# Side-chain swaps in an antibody Fv against a Muscinae single domain-containing protein

The target is a single domain-containing protein from Muscinae, possibly just one domain of it.

Target sequence: MFHKQYIVAILLLALLAPTIKARDFQSYGHKKHPTLDDHCYFKDHNLTIKVNETIFPTNIEDYCYKMFCRRFEDDYVIDVSFCPGATLVCGKRDYSKPFPECCGICE

Starting Fv, with VH and VL each numbered sequentially: VH: QVQLVQSGAEVKKPGSSVKVSCKASGYNFTFGLMHWVRQAPGQGLEWIGVIYPGEGKTAYNQKFKGRATITADKSTSTAYMELSSLRSEDTAVYYCARELSLPFGAIRGLDVWGQGTLVTVSS VL: QIQLTQSPSSLSASVGDRVTITCSASSSVRKVYWYQQKPGKAPKAWIYKTSNLASGVPSRFSGSGSGTDYTLTISSLQPEDFATYYCQQWDDGPVTFGGGTKVEIK

The predicted pose of the binder on its target:
Amino acid sequence: MFHKQYIVAILLLALLAPTIKARDFQSYGHKKHPTLDDHCYFKDHNLTIKVNETIFPTNIEDYCYKMFCRRFEDDYVIDVSFCPGATLVCGKRDYSKPFPECCGICE
Amino acid sequence: QVQLVQSGAEVKKPGSSVKVSCKASGYNFTFGLMHWVRQAPGQGLEWIGVIYPGEGKTAYNQKFKGRATITADKSTSTAYMELSSLRSEDTAVYYCARELSLPFGAIRGLDVWGQGTLVTVSS
Amino acid sequence: QIQLTQSPSSLSASVGDRVTITCSASSSVRKVYWYQQKPGKAPKAWIYKTSNLASGVPSRFSGSGSGTDYTLTISSLQPEDFATYYCQQWDDGPVTFGGGTKVEIK
């Protein structure tokens, strides 16, 4: 039985994302940084992202995505792009590379 | 509760084909990968291939390329594995097994297995 | 493709013994998975990502390793631990399994 945090994340995604493509893109609301104005905070890996900036986290096992911080109304939102589902059948992953190069390579 | 339920045992003649089904329940079928693995009597585990049911993309063990065909039907949450040109060494228990796919990526391990389908190839 | 070689292929040990099973990869992998299989049954997920116990697996089991060398250890063998254990990887190329290690209780 694998890590139940993934199951909880899937359920939360279904509840919070009426306009979002479900598999390879997700917007996460309520991501205001606790102390820094004009910043988002993604607590899973302690990531801080300035509004209107994009980061490409590297060297985090099992994490290959692009993250963009934006404002929406009075909220802070992080837009996360994930690897395309078709790359899941490829065996090779390289988390030292930024998205999308860290996605699977089918050779 | 996640379950994979496979079709019943089959007896086949050499040169024929077999198609084994694997019905998934208890999760979103498009959120995972479905693998096929076989085990000949008294032998170890041998990977056949995998499908991503969301887009139908497949990958195969080179040994089975050209003989194995893996498909999925999203409307019934069922994966299929068809093996053609059967030989006596294809006698085995055939398993489907799930790999959970999450927004963070694939887990690379097989967390839920079907009960297995015995395919006997005899003349 | 990456070959996984398990050692030993079989073993017999007494209740209470410490048992160590090895899985050696032909080239470096980042993690392996272990499965327990009892006769006539489907394999069960046992250890994932090298060292994490699947739900319901007793704490006497542990996994460790890196690179090419991985182990499954049973700290105090129990009668219900008789089974065949397989390692698996999918770091590169096709999915491959080790040949299995059969554990018998004497």
């Amino acid at each position: 039985m694998f890590h139940k945090q993934y199951i909880v994340a899937i359920l939360l995604l279904a509840l919070l994302a009426p306009t979002i493509k479900a598999r390879d893109f997700q917007s996460y609301g309520h991501k205001k940084h606790p102390t820094l104005d004009d910043h988002c905070y993604f607590k899973d890996h302690n990531l801080t992202i300035k509004v209107n900036e994009t980061i490409f986290p590297t060297n985090i096992e099992d994490y290959c995505y692009k993250m963009f911080c934006r404002r929406f109304e009075d909220d802070y939102v992080i837009d996360v792009s994930f690897c395309p589902g078709a790359t899941l059948v490829c065996g090779k992953r390289d988390y030292s590379k930024p998205f999308p190069e860290c996605c699977g390579i089918c050779e | 509760q996640v379950q994979l339920v496979q079709s019943g045992a089959e007896v086949k003649k050499p040169g024929s084909s077999v198609k084994v089904s694997c019905k998934a329940s208890g999760y979103n079928f498009t959120f995972g990968l479905m693998h096929w693995v076989r085990q000949a009597p008294g032998q170890g585990l041998e990977w056949i291939g995998v499908i991503y049911p969301g887009e139908g993309k497949t990958a195969y063990n080179q040994k089975f390329k050209g003989r194995a065909t893996i498909t999925a039907d999203k409307s019934t949450s069922t994966a299929y594995m068809e093996l053609s040109s059967l030989r006596s060494e294809d006698t085995a228990v055939y398993y489907c097994a799930r790999e959970l796919s999450l927004p963070f990526g694939a887990i690379r391990g097989l967390d839920v297995w079907g009960q297995g389908t015995l395919v006997t190839v005899s003349s | 493709q990456i070959q996984l070689t398990q050692s030993p292929s079989s073993l017999s040990a007494s209740v209470g013994d410490r048992v160590t099973i090895t899985c050696s990869a032909s080239s470096s992998v980042r993690k392996v998975y272990w499965y327990q299989q009892k006769p006539g049954k489907a394999p069960k997920a046992w250890i994932y990502k090298t060292s994490n116990l699947a739900s319901g697996v007793p704490s006497r089991f542990s996994g460790s390793g890196s690179g090419t060398d991985y182990t499954l250890t049973i700290s105090s063998l129990q009668p219900e631990d008789f089974a065949t254990y397989y390692c698996q990887q999918w770091d590169d190329g096709p999915v491959t399994f080790g040949g299995g290690t059969k554990v018998e209780i004497k």

All structures and changes in binding described here are computational predictions, and none has been confirmed by measurement.

## VH E55M and VH L102F

The first variant pairs VH E55M in CDR-H2 with VH L102F in CDR-H3, and it is a poorer predicted binder than the start. VH E55 only grazes target G85 and A86, while VH L102 has no stable contact. The variant cannot be placed reliably on the target, so the contacts do not reveal whether the lost charge or the added ring is responsible. The starting design remains the current lead.

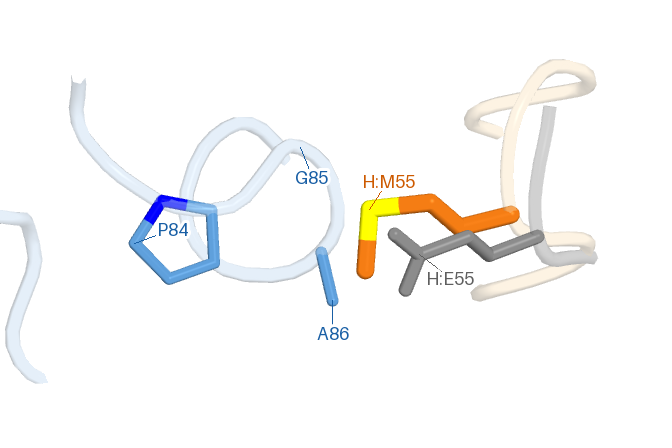
VH E55M is overlaid on the earlier pose near target P84, G85 and A86, with the old side chain gray, the new one orange and the target residues blue. Throughout, dashed lines are the polar contacts of just the one model drawn; some don't hold up in repeat predictions, and the text doesn't count them.

## VH R108M and VL Y33M

Combining VH R108M in CDR-H3 with VL Y33M in CDR-L1 gives a large predicted loss. In the current lead, VH R108 hydrogen-bonds to the backbone of target L88 and C90, whereas VL Y33 has no consistent partner. Methionine's side chain cannot donate those bonds, which is a plausible cause. However, the new binding mode is uncertain, and the tyrosine could matter indirectly. Neither swap is kept.

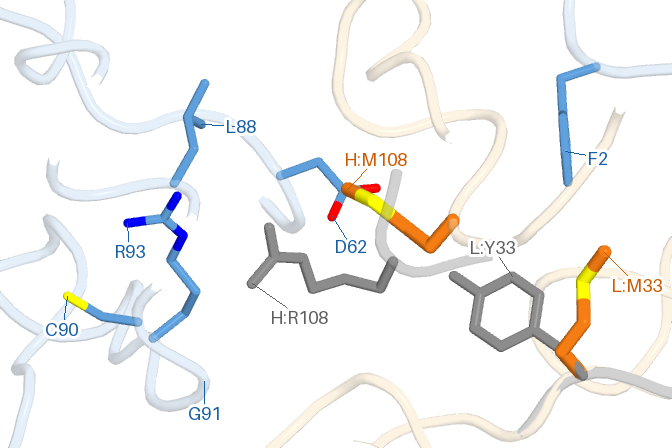
VH R108M and VL Y33M are superimposed on the earlier pose, with target D62, L88, C90 and nearby residues.

## VH A106S

VH A106S, in CDR-H3, leaves predicted binding about the same. The alanine brushes target L88, and the serine brushes target D62 instead. The added hydroxyl seems to find little to do at this margin of the interface, and the current lead keeps alanine.

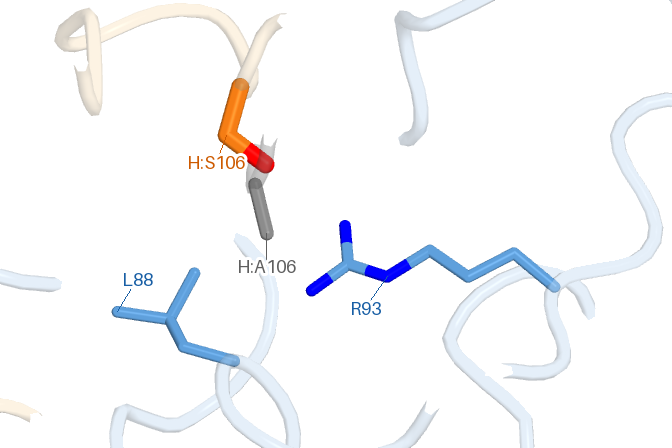
VH A106S is shown with target L88 and R93.

## VH Y52K and VL R30F

With VH Y52K in CDR-H2 and VL R30F in CDR-L1, the variant comes out far behind in the prediction. The VH Y52 ring rests against target G85 and L88, both in a helical stretch. VL R30 forms a salt bridge with target E61, hydrogen-bonds to the backbone of target R93 and lies against target Y95.

One swap thus puts a charge where a ring packs, and the other removes a charge that has a partner. Either could hurt, and there is no dependable model of the new complex to separate them. Both are dropped.

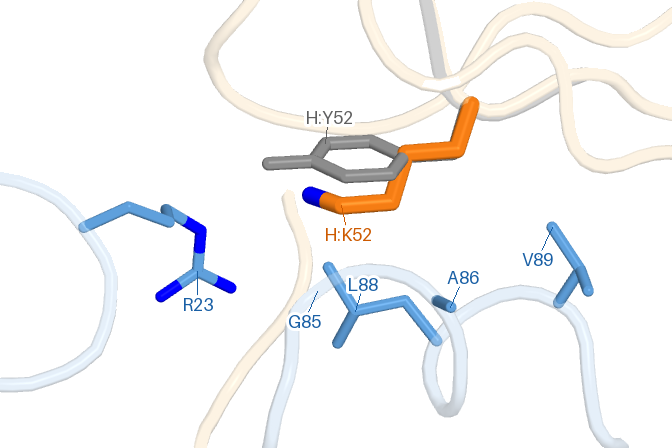
VH Y52K is laid onto the earlier pose beside target R23, G85, A86, L88 and V89.

## VH Y52W

The predicted effect of VH Y52W alone is negative. Tryptophan keeps an aromatic ring at the position facing target G85 and L88, yet the variant has no clear docking arrangement. Glycine lets a ring come close to the helix backbone, and the larger indole may not suit so snug a fit. Tyrosine stays.

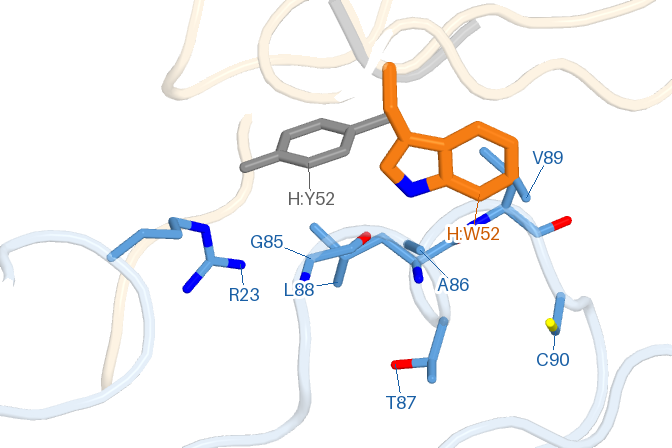
VH Y52W is overlaid on the earlier pose, with target R23 and G85 through C90.

## VL R30N

VL R30N makes essentially no difference to predicted binding. The shorter, neutral asparagine gives up the contacts with target E61, R93 and Y95, and neighboring VL K31 also loses its salt bridge to target E61.

The contacts alone would suggest a loss. Perhaps these charge pairs contribute little overall, since charged groups must shed water to form them. The current lead retains arginine.

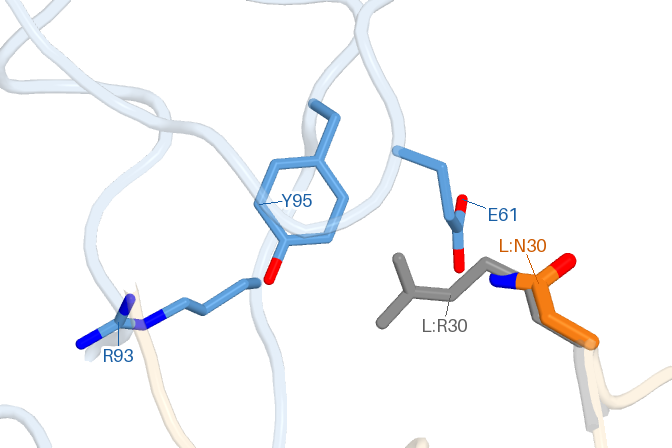
VL R30N appears alongside target E61, R93 and Y95.

## VH S101I and VH I107Y

Two CDR-H3 swaps, VH S101I and VH I107Y, together give a predicted gain. VH position 101 trades a hydrogen bond with target R23 for hydrophobic packing against target L88. At VH position 107, isoleucine has no lasting contact, and tyrosine just reaches target D62.

Elsewhere, VH K57 now meets target C106 and VH F104 meets target V80. Better burial of nonpolar surface may explain the gain, though this pair cannot assign it to either swap. The variant becomes the current lead.

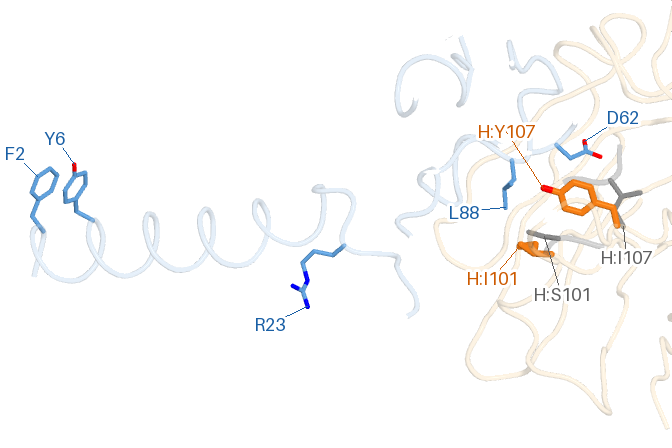
VH S101I and VH I107Y are shown with target F2, Y6, R23, D62 and L88.

## VH Y107I

VH Y107I, which restores isoleucine while keeping VH I101, comes out behind in the prediction. The light touch on target D62 disappears, as does the contact between VH F104 and target V80. Tyrosine therefore appears useful in this background, perhaps through its effect on how the loop sits. It stays in the current lead.

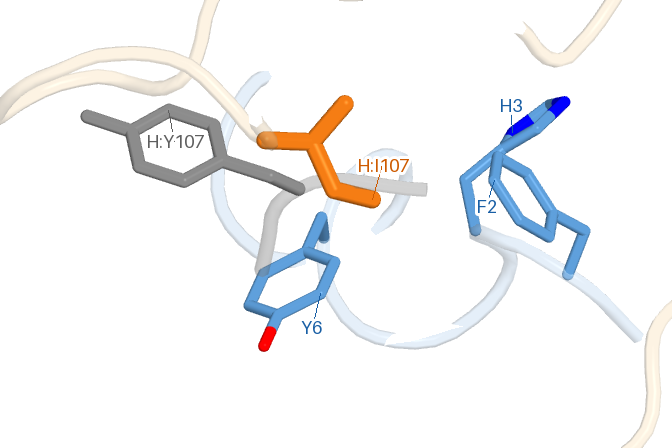
VH Y107I is drawn with target F2, H3 and Y6, with the old binder laid onto the new pose.

## VH Y52P and VH F104L

The variant carrying VH Y52P and VH F104L is a much poorer predicted binder. In the current lead, VH Y52 lies against target G85. VH F104, in CDR-H3, nestles among target Y28, F42, Y63, Y65 and V80, and its backbone hydrogen-bonds to target Y65.

Leucine probably fills this largely aromatic pocket less well, while proline removes the other aromatic ring and constrains the CDR-H2 backbone. No trustworthy pose emerges to test either idea, and both swaps are discarded.

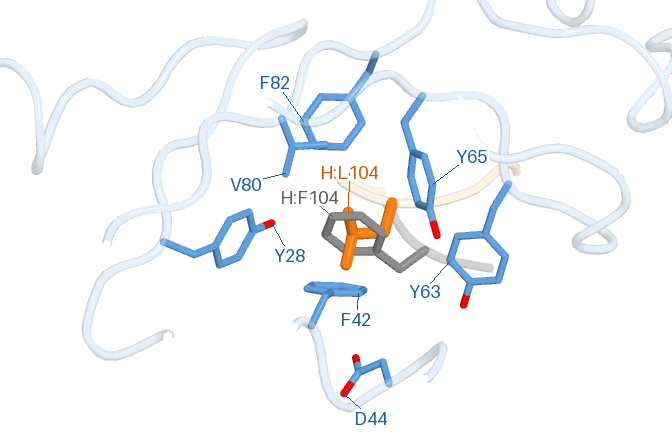
VH F104L is shown among target Y28, F42, D44, Y63, Y65, V80 and F82.

## VH K57H and VL G93V

Pairing VH K57H in CDR-H2 with VL G93V in CDR-L3 comes out about level in the prediction. Histidine keeps the lysine's contacts with target A86 and V89 and exchanges target C106 for G85. Valine presses against target C90, where glycine only skims target C90 and G91. The swaps could each be neutral or could cancel out. The current lead is unchanged.

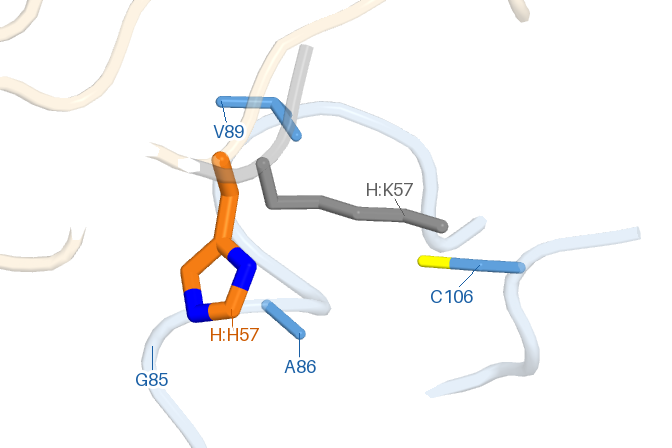
VH K57H appears with target G85, A86, V89 and C106.

## VL G93V

On its own, VL G93V produces a predicted loss. The valine makes only glancing contact with target V89, C90 and G91, and VL W90 loses its packing against target G91. A branched side chain may crowd CDR-L3 or restrict a shape that glycine permits, and it is not kept. The result also suggests that VH H57 offsets this cost in the previous variant.

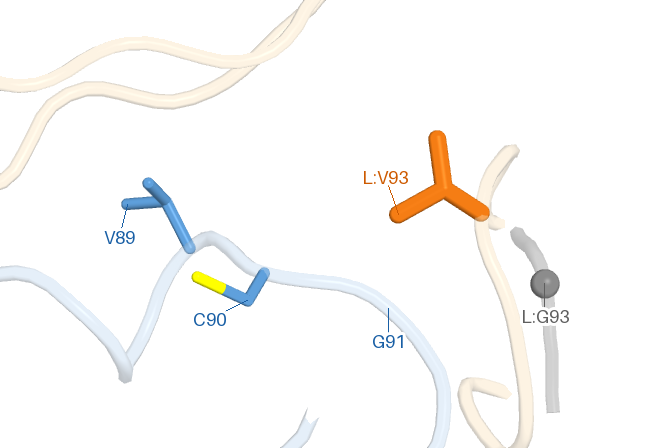
VL G93V is shown beside target V89, C90 and G91.

## VH K57H and VL V95A

When VH K57H is combined with VL V95A in CDR-L3, the predicted effect is positive. Where lysine contacts target A86, V89 and C106, histidine sits against target G85, A86 and V89 and hydrogen-bonds to the backbone of target A86. A compact ring with a polar edge seems well suited to this helix.

VL position 95 has no persistent target contact with either side chain. Nearby VL D92, however, gains a backbone hydrogen bond with target G91 and a salt bridge with target K92, while VL K31 loses its bridge to target D62. Alanine may let the loop settle differently, but its share is not isolated. Both swaps enter the current lead.

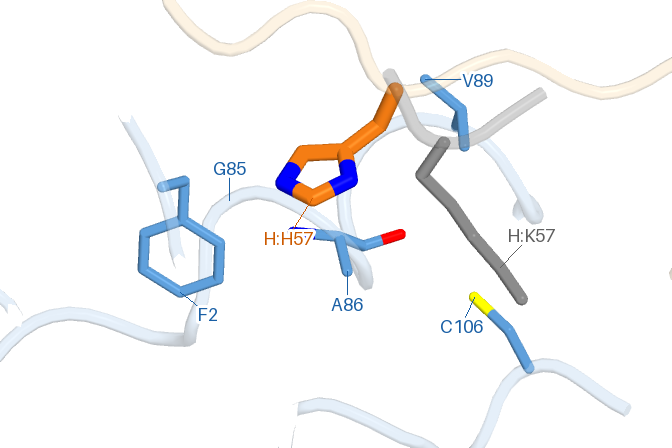
VH K57H is drawn with target F2, G85, A86, V89 and C106.

## VH V50F and VL W90Y

VH V50F in CDR-H2 and VL W90Y in CDR-L3 have a strongly negative predicted effect. Both original residues touch target V89, and the tryptophan extends across target C90 and G91. Phenylalanine may overfill the space on one side while tyrosine covers less on the other, although the variant's placement is too uncertain to show it. Neither swap carries forward.

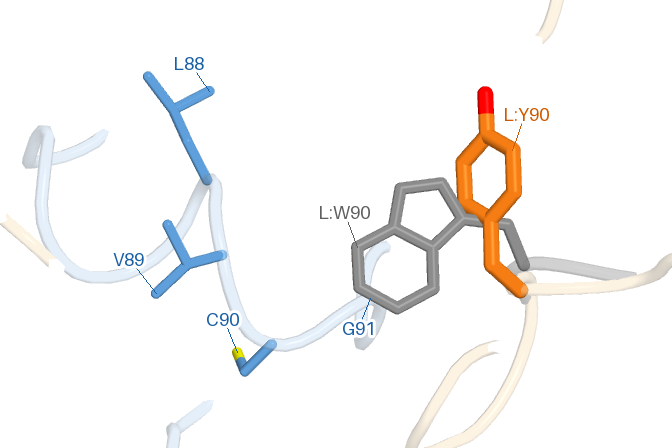
VL W90Y is superimposed on the earlier pose near target L88, V89, C90 and G91.

## VH F104Y

VH F104Y yields a poorer predicted binder. Phenylalanine occupies the pocket of target Y28, F42, Y63, Y65 and V80, but tyrosine holds no steady contact at all. A new backbone hydrogen bond from VH L102 to target R23 does not make up for that.

The only chemical difference is a hydroxyl, so the pocket probably lacks either room or a polar partner for it. Phenylalanine stays.

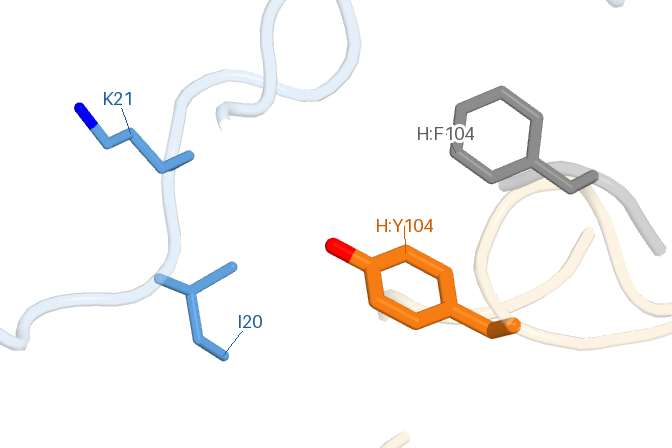
VH F104Y is shown with target I20 and K21, with the old binder overlaid on the new pose.

## VH V50M and VH I101Y

Together, VH V50M and VH I101Y fall behind the current lead in the prediction. Methionine still contacts target V89, tyrosine still contacts target L88, and VL G93 gains a backbone hydrogen bond with target G91. These contacts do not explain the loss, though the larger side chains might fit less comfortably. Both are set aside.

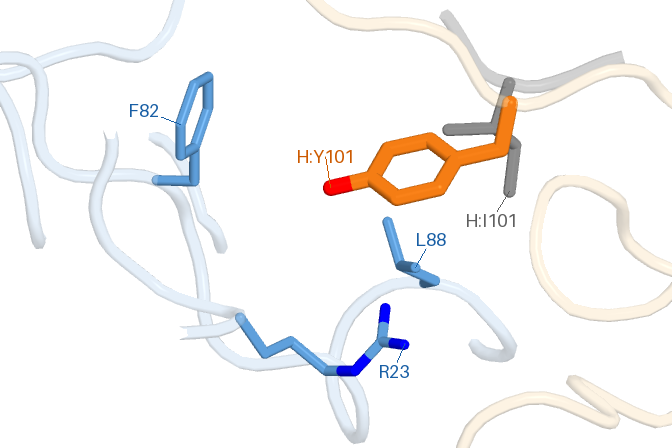
VH I101Y appears beside target R23, F82 and L88.

## VH Y107I alongside VH H57 and VL A95

VH Y107I, now made in a design carrying VH H57 and VL A95, comes out ahead in the prediction. Tyrosine here leans on target D62, while isoleucine has no regular partner. Its neighbors engage instead: VH F104 adds target F82, VH A106 meets target D62, and the backbone hydrogen bond to target Y65 passes from VH F104 to VH G105. VL D92 loses its backbone bond with target G91.

The same swap was a predicted loss earlier. VH position 107 may act mainly by adjusting how CDR-H3 seats VH F104, with the preferred residue depending on the rest of the binder. This variant becomes the current lead.

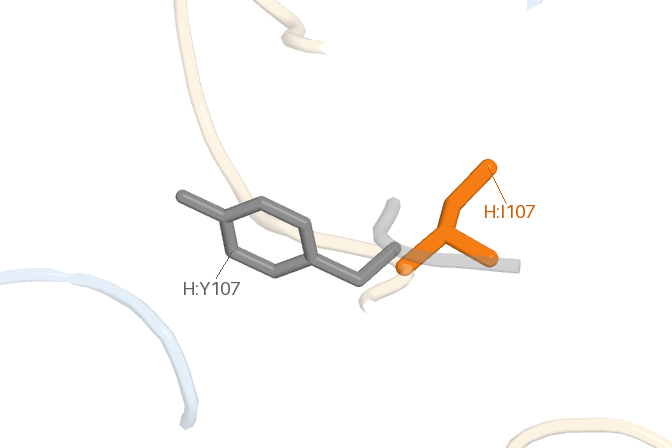
VH Y107I is shown with the old binder laid onto the new pose and no target residue close enough to draw.

## The highest-ranked design

The best design overall carries VH K57H, VH S101I and VL V95A, with VH position 107 back at its starting isoleucine. It is a far better predicted binder than the start, and its interface is modelled with confidence.

Final sequence: VH: QVQLVQSGAEVKKPGSSVKVSCKASGYNFTFGLMHWVRQAPGQGLEWIGVIYPGEGHTAYNQKFKGRATITADKSTSTAYMELSSLRSEDTAVYYCARELILPFGAIRGLDVWGQGTLVTVSS VL: QIQLTQSPSSLSASVGDRVTITCSASSSVRKVYWYQQKPGKAPKAWIYKTSNLASGVPSRFSGSGSGTDYTLTISSLQPEDFATYYCQQWDDGPATFGGGTKVEIK

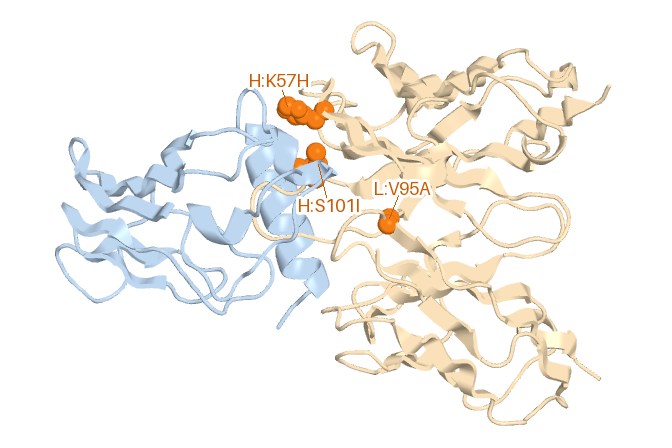
The whole final complex shows the target in pale blue and the binder in pale orange, with side chains that differ from the start as orange spheres.

## What this target wants from a binder

The predictions favor phenylalanine at VH position 104, in a pocket finally lined by target Y28, F42, Y63, Y65, M67, V80 and F82. They also favor close packing around the target helix bearing G85, A86, L88 and V89. The rings of VH Y52, VH H57 and VL W90 supply this, along with the nonpolar VH L33, V50 and A59, while VH R108 donates a hydrogen bond to the target backbone.

At the target's acidic E61 and D62, VL K31 and K49 provide complementary positive charge, whereas VL R30 appears replaceable. VH I101, VH I107 and VL A95 belong to the favored combination without being prominent final contacts, so such loop positions are best judged in context.

The predictions argue against a hydroxyl on VH F104, tryptophan at VH position 52 and valine alone at VL position 93. More tentatively, because the swaps came in pairs, they disfavor extra bulk at VH positions 50 and 101, removing the aromatic ring of VH Y52 or F104, and replacing VH R108 or VL W90.